# Nanobody mutations at the surface of a TfoX/Sxy family protein

The target was a bacterial TfoX/Sxy family protein.

Target sequence: MSNKSEKAQFLQYVLSEVLADIDGISSRAMFGGYGIYKEGIIFAIIADEQLYFKVDQSNRSDYEQYGSHPFVYSQGKTKSTTMSYWELPADIQEDRHEIAKWVEKAYEVSKNRKKNK

Starting nanobody, numbered sequentially along the chain: EVQLVESGGGLVQPGGSLRLSCTASGMSSSNYYMGWYRQAPGNQRELAATISTSGTTEYADSVKGRFTISRDKNTVYLQMNSLKPEDTAVYYCHLLEFLGDGGLDEYWGQGTQVTVSS

The predicted pose of the binder on its target:
């Protein structure tokens, strides 16, 4: 596990570098990491110094073609849940033009899920 | 529907203690975190403490050593000792639920005022 300084440094990197050009971004510390929000809607999480974006059937193939993986949440020894948040590919993370597109898609997926709830 | 019922806030002098409680009901799954966030006027809502169903805790640096979070099933407690004026805020019970579709849902209590004033 990372220490608190390393967790905070990764969050700062995400906010100031990866998502720097995107309006309406906020974060909130959550158990084990951070939630990342656009316009008040959570569309990404940070866990174990990795950034994960919300995925559904409409954008899954984008992540699969990069070999990405969903976040798996484990509670104690006996239960795990595969989350619908997938690791943002490094190539996209480093591409300011592409990151904006992937953020907007993850935001829309998140918005539509909340609407259908 | 998830409901969170909070109690325990109030007015206390610096150095005093308060104990908050929050009882949750209506969860769709057994995978959830409960905790306390706080919001002072003009500030964003910030984490104070969280606890998992397995009992693992996390605290903000500003409260570490003074606040203790504990859990009895679906009721969470926050024991706040050595209170300072800086702890004055509305304290919100928070529940983060991990759902079978892989999504995350958040729920908030109505908030309870804690005021630390001489």
């Amino acid at each position: 596990m990372s220490n608190k300084s390393e967790k905070a440094q990764f969050l700062q990197y995400v906010l100031s570098e990866v998502l720097a050009d995107i309006d309406g971004i906020s974060s909130r510390a959550m158990f084990g990491g951070y939630g990342i929000y656009k316009e008040g809607i959570i569309f990404a999480i940070i866990a174990d110094e990795q950034l994960y974006f919300k995925v559904d059937q409409s954008n899954r193939s984008d992540y699969e073609q990069y070999g990405s993986h969903p976040f798996v949440y484990s509670q104690g020894k006996t239960k795990s849940t595969t989350m619908s948040y997938w690791e943002l590919p490094a190539d996209i993370q480093e591409d300011r033009h592409e990151i904006a597109k992937w953020v907007e898609k993850a935001y829309e997926v998140s918005k539509n899920r909340k609407k259908n709830k | 529907e998830v409901q969170l019922v909070e109690s325990g806030g109030g007015l206390v002098q610096p150095g005093g203690s308060l104990r908050l409680s929050c009882t949750a009901s209506g969860m769709s799954s057994s995978n959830y975190y409960m905790g306390w966030y706080r919001q002072a006027p003009g500030n964003q809502r910030e984490l104070a403490a969280t606890i998992s169903t397995s009992g693992t805790t996390e605290y903000a640096d500003s409260v570490k050593g003074r606040f203790t979070i504990s859990r009895d099933k679906n009721t969470v407690y926050l024991q706040m000792n050595s209170l300072k004026p800086e702890d004055t805020a509305v304290y919100y019970c928070h529940l983060l639920e991990f759902l079978g579709d892989g999504g995350l849902d958040e729920y908030w209590g109505q908030g309870t005022q804690v005021t630390v004033s001489s």

Nothing was measured: every structure and every effect on binding described here is a computed prediction.

Mutant 1. The nanobody mutations N31→D + T53→N strengthened predicted binding. In CDR1, N31 had rested against target Y73 and hydrogen-bonded to target T81, whereas D31 only grazed them. In CDR2, N53 gave up the threonine's hydrogen bond to target Q75 and lay at the edge of target Y73. These thinner contacts did not explain the gain. The mutant became the parent, the design on which subsequent mutations were made and judged.

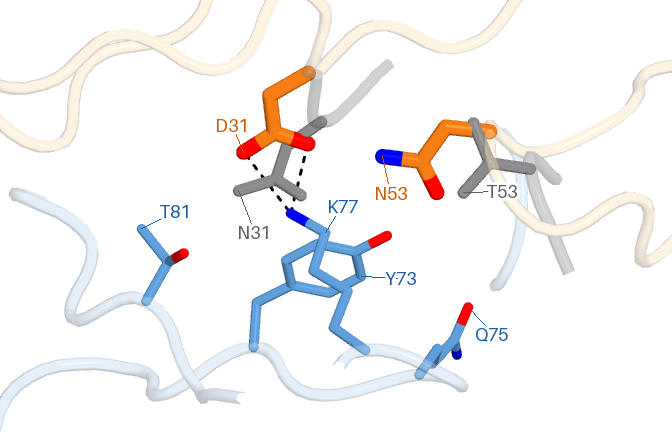
N31→D + T53→N near target Y73, Q75, K77 and T81, with old side chains gray, new ones orange and target residues blue. The close-ups each come from a single predicted structure, whose polar contacts are dashed; the text follows the consensus of the predictions, so the two can differ.

Mutant 2. E58→L + D105→S ranked far worse than the parent. L58 in CDR2 still packed against target F31 but lacked the glutamate's hydrogen bond to the backbone of target G32. In CDR3, D105 had formed salt bridges with target R113 and K117, and the short, neutral serine made no lasting contact. Losing this charge pairing was a plausible cause, although the two mutations were not separated.

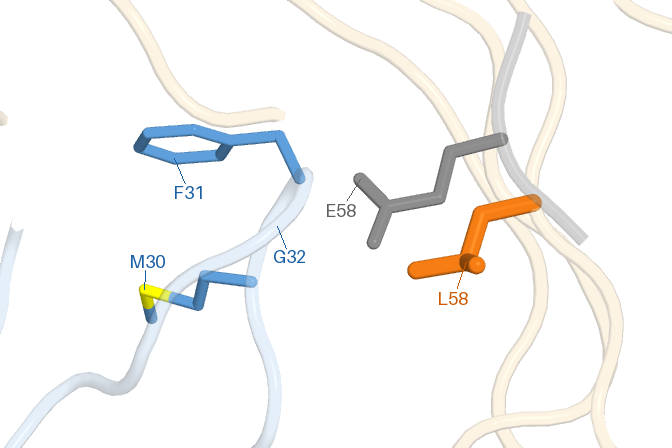
E58→L beside target M30, F31 and G32.

Mutant 3. M34→L left predicted binding essentially unchanged. Neither side chain at this CDR1 position engaged the target, which probably made the exchange of one hydrophobic residue for another easy to accommodate. The parent was retained.

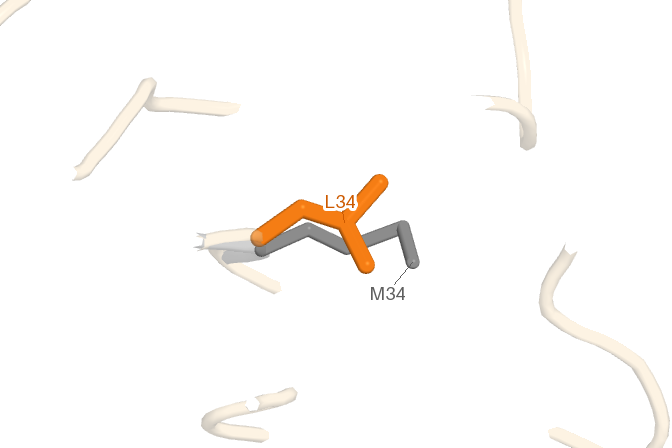
M34→L, with no target residue near enough to be drawn.

Mutant 4. Y33→F + E106→K was predicted to be severely damaging, and the model could no longer place the nanobody reliably. Y33 in CDR1 had packed against target F31 and Y73 and hydrogen-bonded to the latter, a bond that a phenylalanine side chain cannot make. E106 in CDR3 had paired with target R28, hydrogen-bonded to target Y37 and leaned on target M30. Lysine would bring a positive charge to that arginine, but either mutation could have contributed.

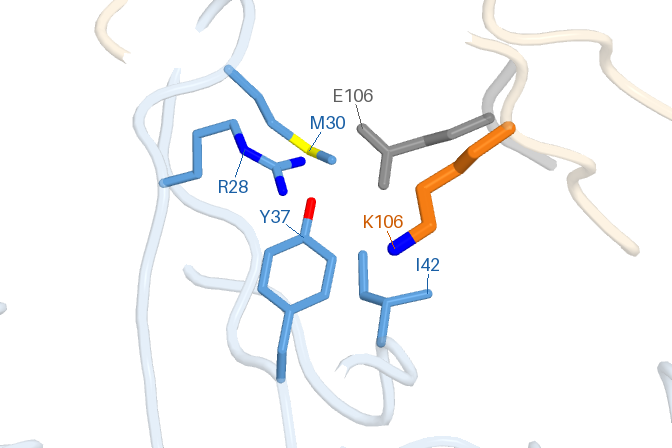
E106→K overlaid on the parent's pose, with target R28, M30, Y37 and I42.

Mutant 5. With G103→R + D105→N in CDR3, predicted binding was far weaker and the binding geometry became uncertain. G103 had lain loosely against target K54, M83, S84 and R113. Arginine added bulk and positive charge beside this basic patch, while asparagine removed the charge that had paired with target R113 and K117. Both changes probably reduced electrostatic complementarity.

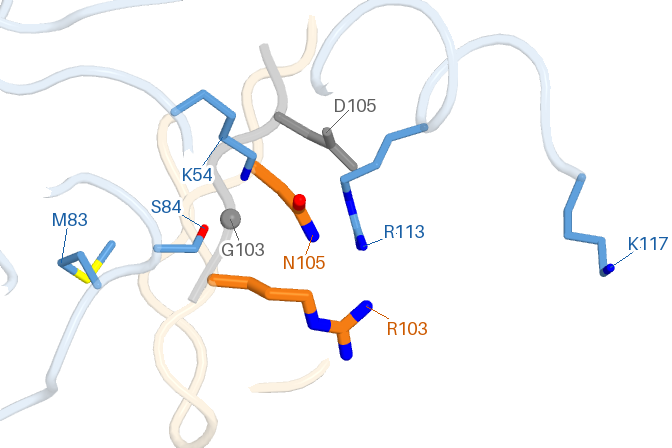
G103→R + D105→N among target K54, M83, S84, R113 and K117.

Mutant 6. L104→A ranked much worse and yielded no dependable model of the complex. The CDR3 leucine had packed against target M83 and Y85, surfaces that a lone methyl group would struggle to reach. As the only mutation, it suggested that this hydrophobic contact anchored the loop.

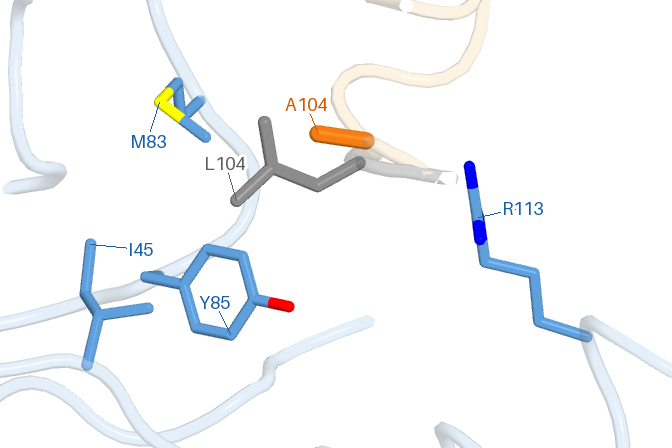
L104→A with target I45, M83, Y85 and R113.

Mutant 7. The E106→F mutant was predicted to bind far more weakly, with no well-defined orientation on the target. An aromatic ring might have suited the neighboring target M30 and Y37, but it could supply neither the salt bridge to target R28 nor the hydrogen bond to target Y37. Together with the lysine in mutant 4, this pointed to a need for the carboxylate.

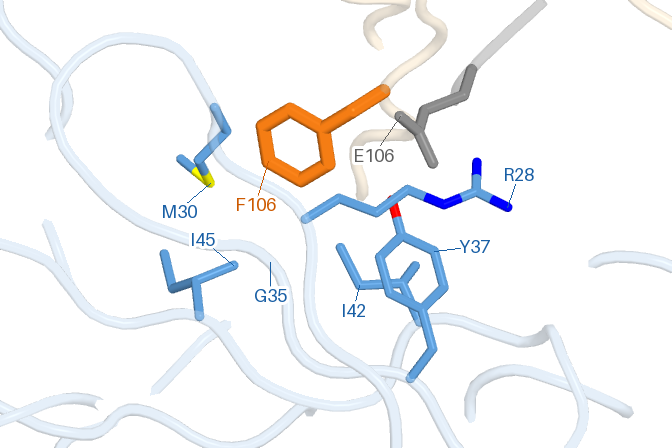
E106→F with target R28, M30, G35, Y37, I42 and I45.

Mutant 8. G103→M weakened predicted binding sharply. Methionine packed against target K54 and R113, which the glycine had only brushed, so closer contact brought no benefit. Since neutral methionine and the arginine of mutant 5 both accompanied large losses, the loop may have needed glycine's small size or backbone freedom here.

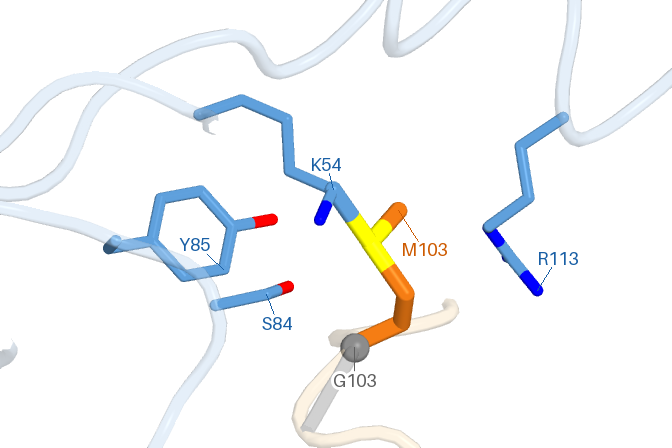
G103→M with target K54, S84, Y85 and R113.

Mutant 9. Y107→E ranked worse. The CDR3 tyrosine had made only glancing contact with target K117, and glutamate found no steady partner despite that nearby positive charge. Nanobody E106 also lost its packing against target M30, so the aromatic ring may have helped to position the loop.

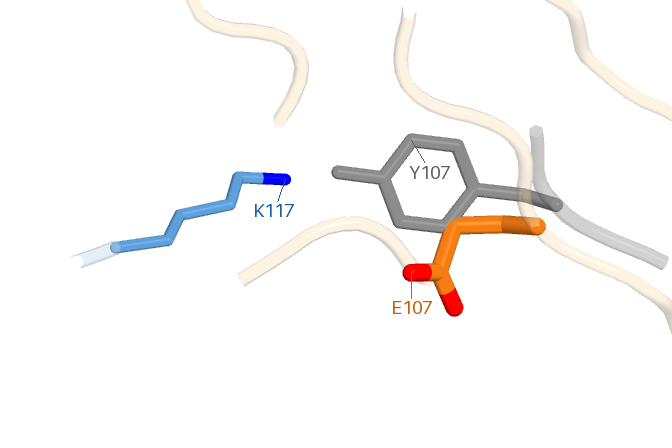
Y107→E near target K117.

Mutant 10. For L99→R + D105→G, both in CDR3, predicted binding was weaker. L99 had sat at the fringe of target R113 and K117. Arginine brought a like charge close to both, while glycine abolished the salt bridges that D105 had made with them. The hydrogen bond from nanobody Y33 to target Y73 also disappeared. Every mutant lacking D105 had now ranked below its parent, though each had carried a second mutation.

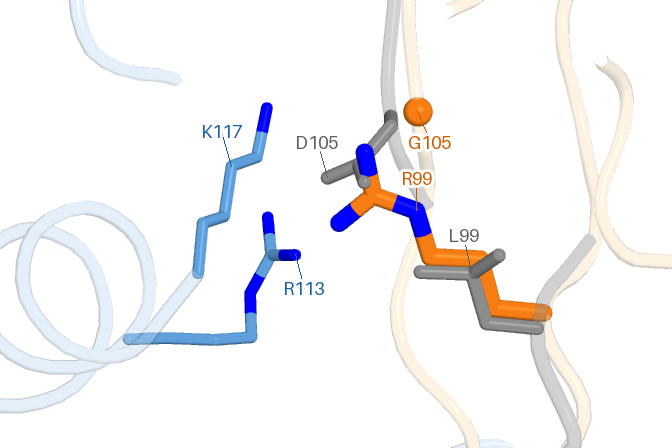
L99→R + D105→G facing target R113 and K117.

Mutant 11. Y33→W + E58→L was predicted to bind more tightly. Tryptophan preserved the packing against target F31 and the hydrogen bond to target Y73, though not the packing on that tyrosine. L58 stayed against target F31 without the glutamate's bond to target G32. Nanobody L96 and F98 now reached target F31 as T50 and T56 withdrew, and this more hydrophobic enclosure of the ring may have produced the gain. Because E58→L had also been present in mutant 2, suspicion for that earlier loss shifted toward D105→S. Both mutations were carried forward in the new parent.

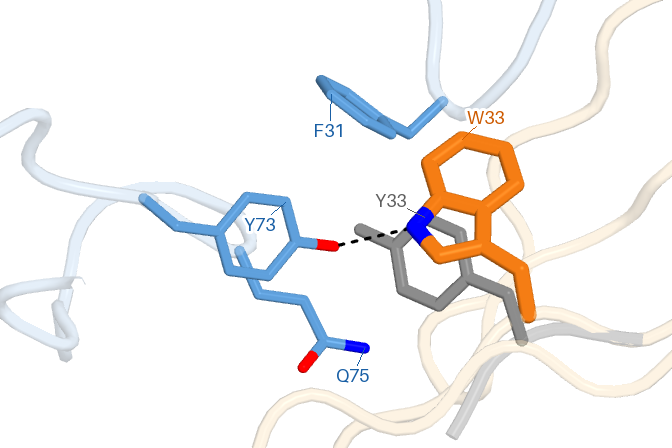
Y33→W with target F31, Y73 and Q75.

Mutant 12. S52→D + S54→Q in CDR2 was predicted to be strongly damaging. D52 lost the serine's faint contact with target Q75, and Q54 lay against that glutamine without the hydrogen bond that S54 had made. Nanobody D31 also came away from target Y73, and F98 from target F31. The larger side chains may have unsettled the fit of the neighboring loops.

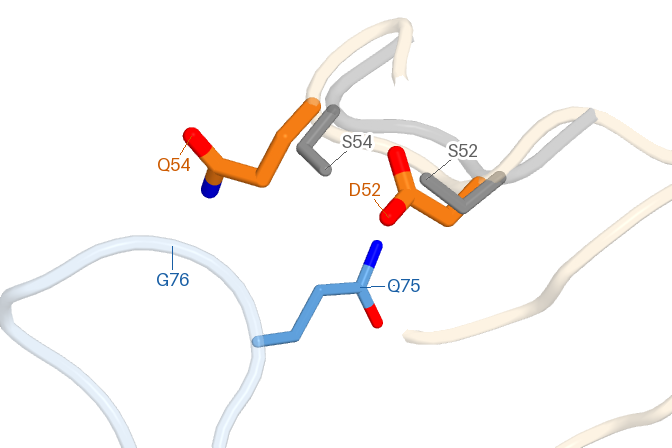
S52→D + S54→Q near target Q75 and G76.

Mutant 13. D31→N + L58→T ranked well below the parent. The restored asparagine hydrogen-bonded to target Q75 in place of the aspartate's packing on target Y73. Threonine, shorter and more polar than leucine, no longer held target F31. Nanobody F98 lost that ring too, and framework L47 parted from target A29. Poorer packing around target F31 was a likely factor, but the reversion at position 31 could also have mattered.

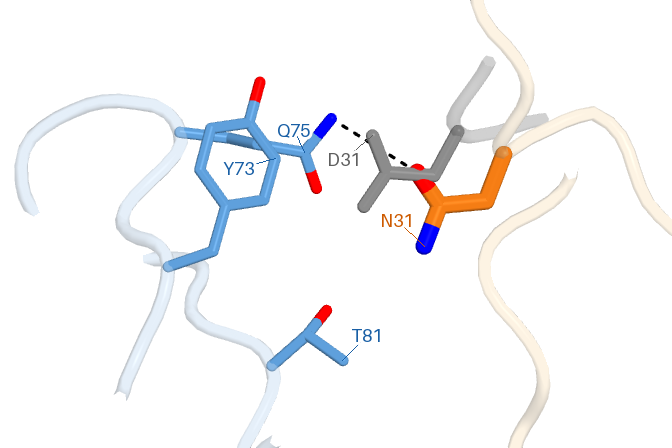
D31→N with target Y73, Q75 and T81.

Mutant 14. L96→F + G102→P in CDR3 made predicted binding much weaker and left the nanobody's placement unresolved. L96 had fitted against target M30 and F31, where phenylalanine may have been too bulky. G102 had hydrogen-bonded through its backbone to target S84. Proline lacks an amide hydrogen and restricts backbone angles, so it could have disrupted that pairing.

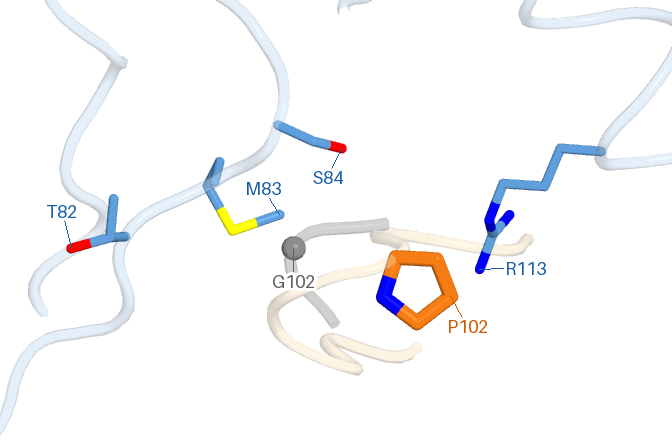
G102→P overlaid on the parent's pose, with target T82, M83, S84 and R113.

Mutant 15. T57→I was predicted to be advantageous. Neither residue at this CDR2 position made steady contact with the target, although nanobody D31 gained a hydrogen bond to target T81. The benefit was presumably indirect, and the contacts did not reveal how it arose. This mutant became the parent.

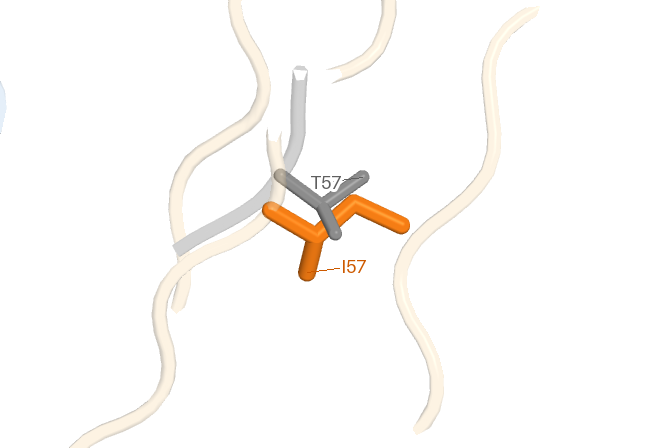
T57→I, with no target residue within drawing range.

Mutant 16. L58→S + G102→T ranked far worse. Serine lost the leucine's contact with target F31, as threonine had in mutant 13. The backbone of T102 bonded to target K54 and R113 instead of target S84, and the nanobody shifted on the target. Its D101 lost a salt bridge to target R113, and its F98 left target F31. The new hydrogen bonds apparently did not compensate, and the parent was kept.

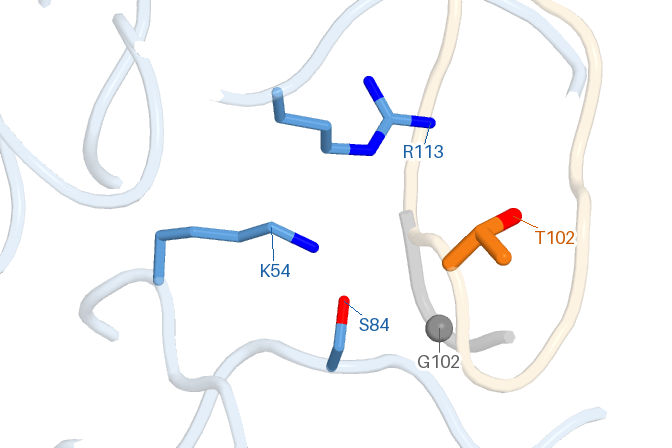
G102→T with target K54, S84 and R113, the parent overlaid on the mutant's pose.

The best design was mutant 15, carrying N31→D + Y33→W + T53→N + T57→I + E58→L. It ranked far better than the starting nanobody, and its interface was predicted with confidence.

Final sequence: EVQLVESGGGLVQPGGSLRLSCTASGMSSSDYWMGWYRQAPGNQRELAATISNSGTILYADSVKGRFTISRDKNTVYLQMNSLKPEDTAVYYCHLLEFLGDGGLDEYWGQGTQVTVSS

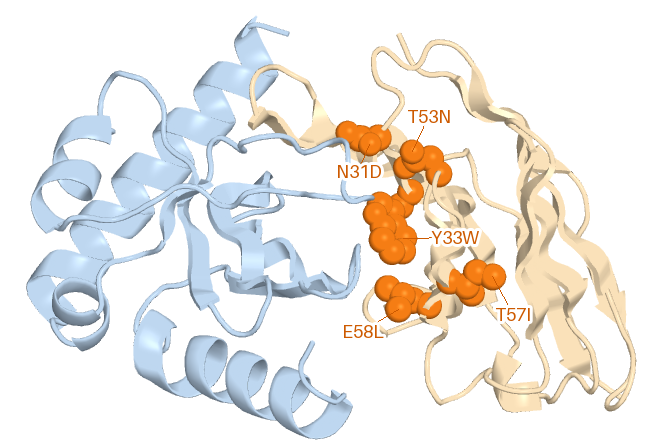
The final complex, with the target pale blue, the nanobody pale orange and side chains differing from the start shown as orange spheres.

The predictions favored hydrophobic packing flanked by matched charges. Target F31 was best served by large nonpolar or aromatic side chains, namely nanobody W33, L58, L96 and F98, with W33 also hydrogen-bonding to target Y73. Nanobody L104 covered target M83 and Y85. Acidic CDR3 residues met the basic surface: E106 paired with target R28, D105 with target R113 and K117, and D101 with target R113. Glycine was preferred at nanobody positions 102 and 103, where the loop ran along target S84. The framework contacts, left unmutated, joined nanobody Y37 and W108 to target R28, L47 to target A29, and D61 to target K4.

The predictions argued most directly against shortening nanobody L104, removing the charge of E106 or enlarging G103, and less strongly against replacing Y107 with glutamate. Paired mutations also counted against losing D105, adding positive charge near target R113 and K117, replacing G102, enlarging S52 and S54, or putting a small polar residue at position 58.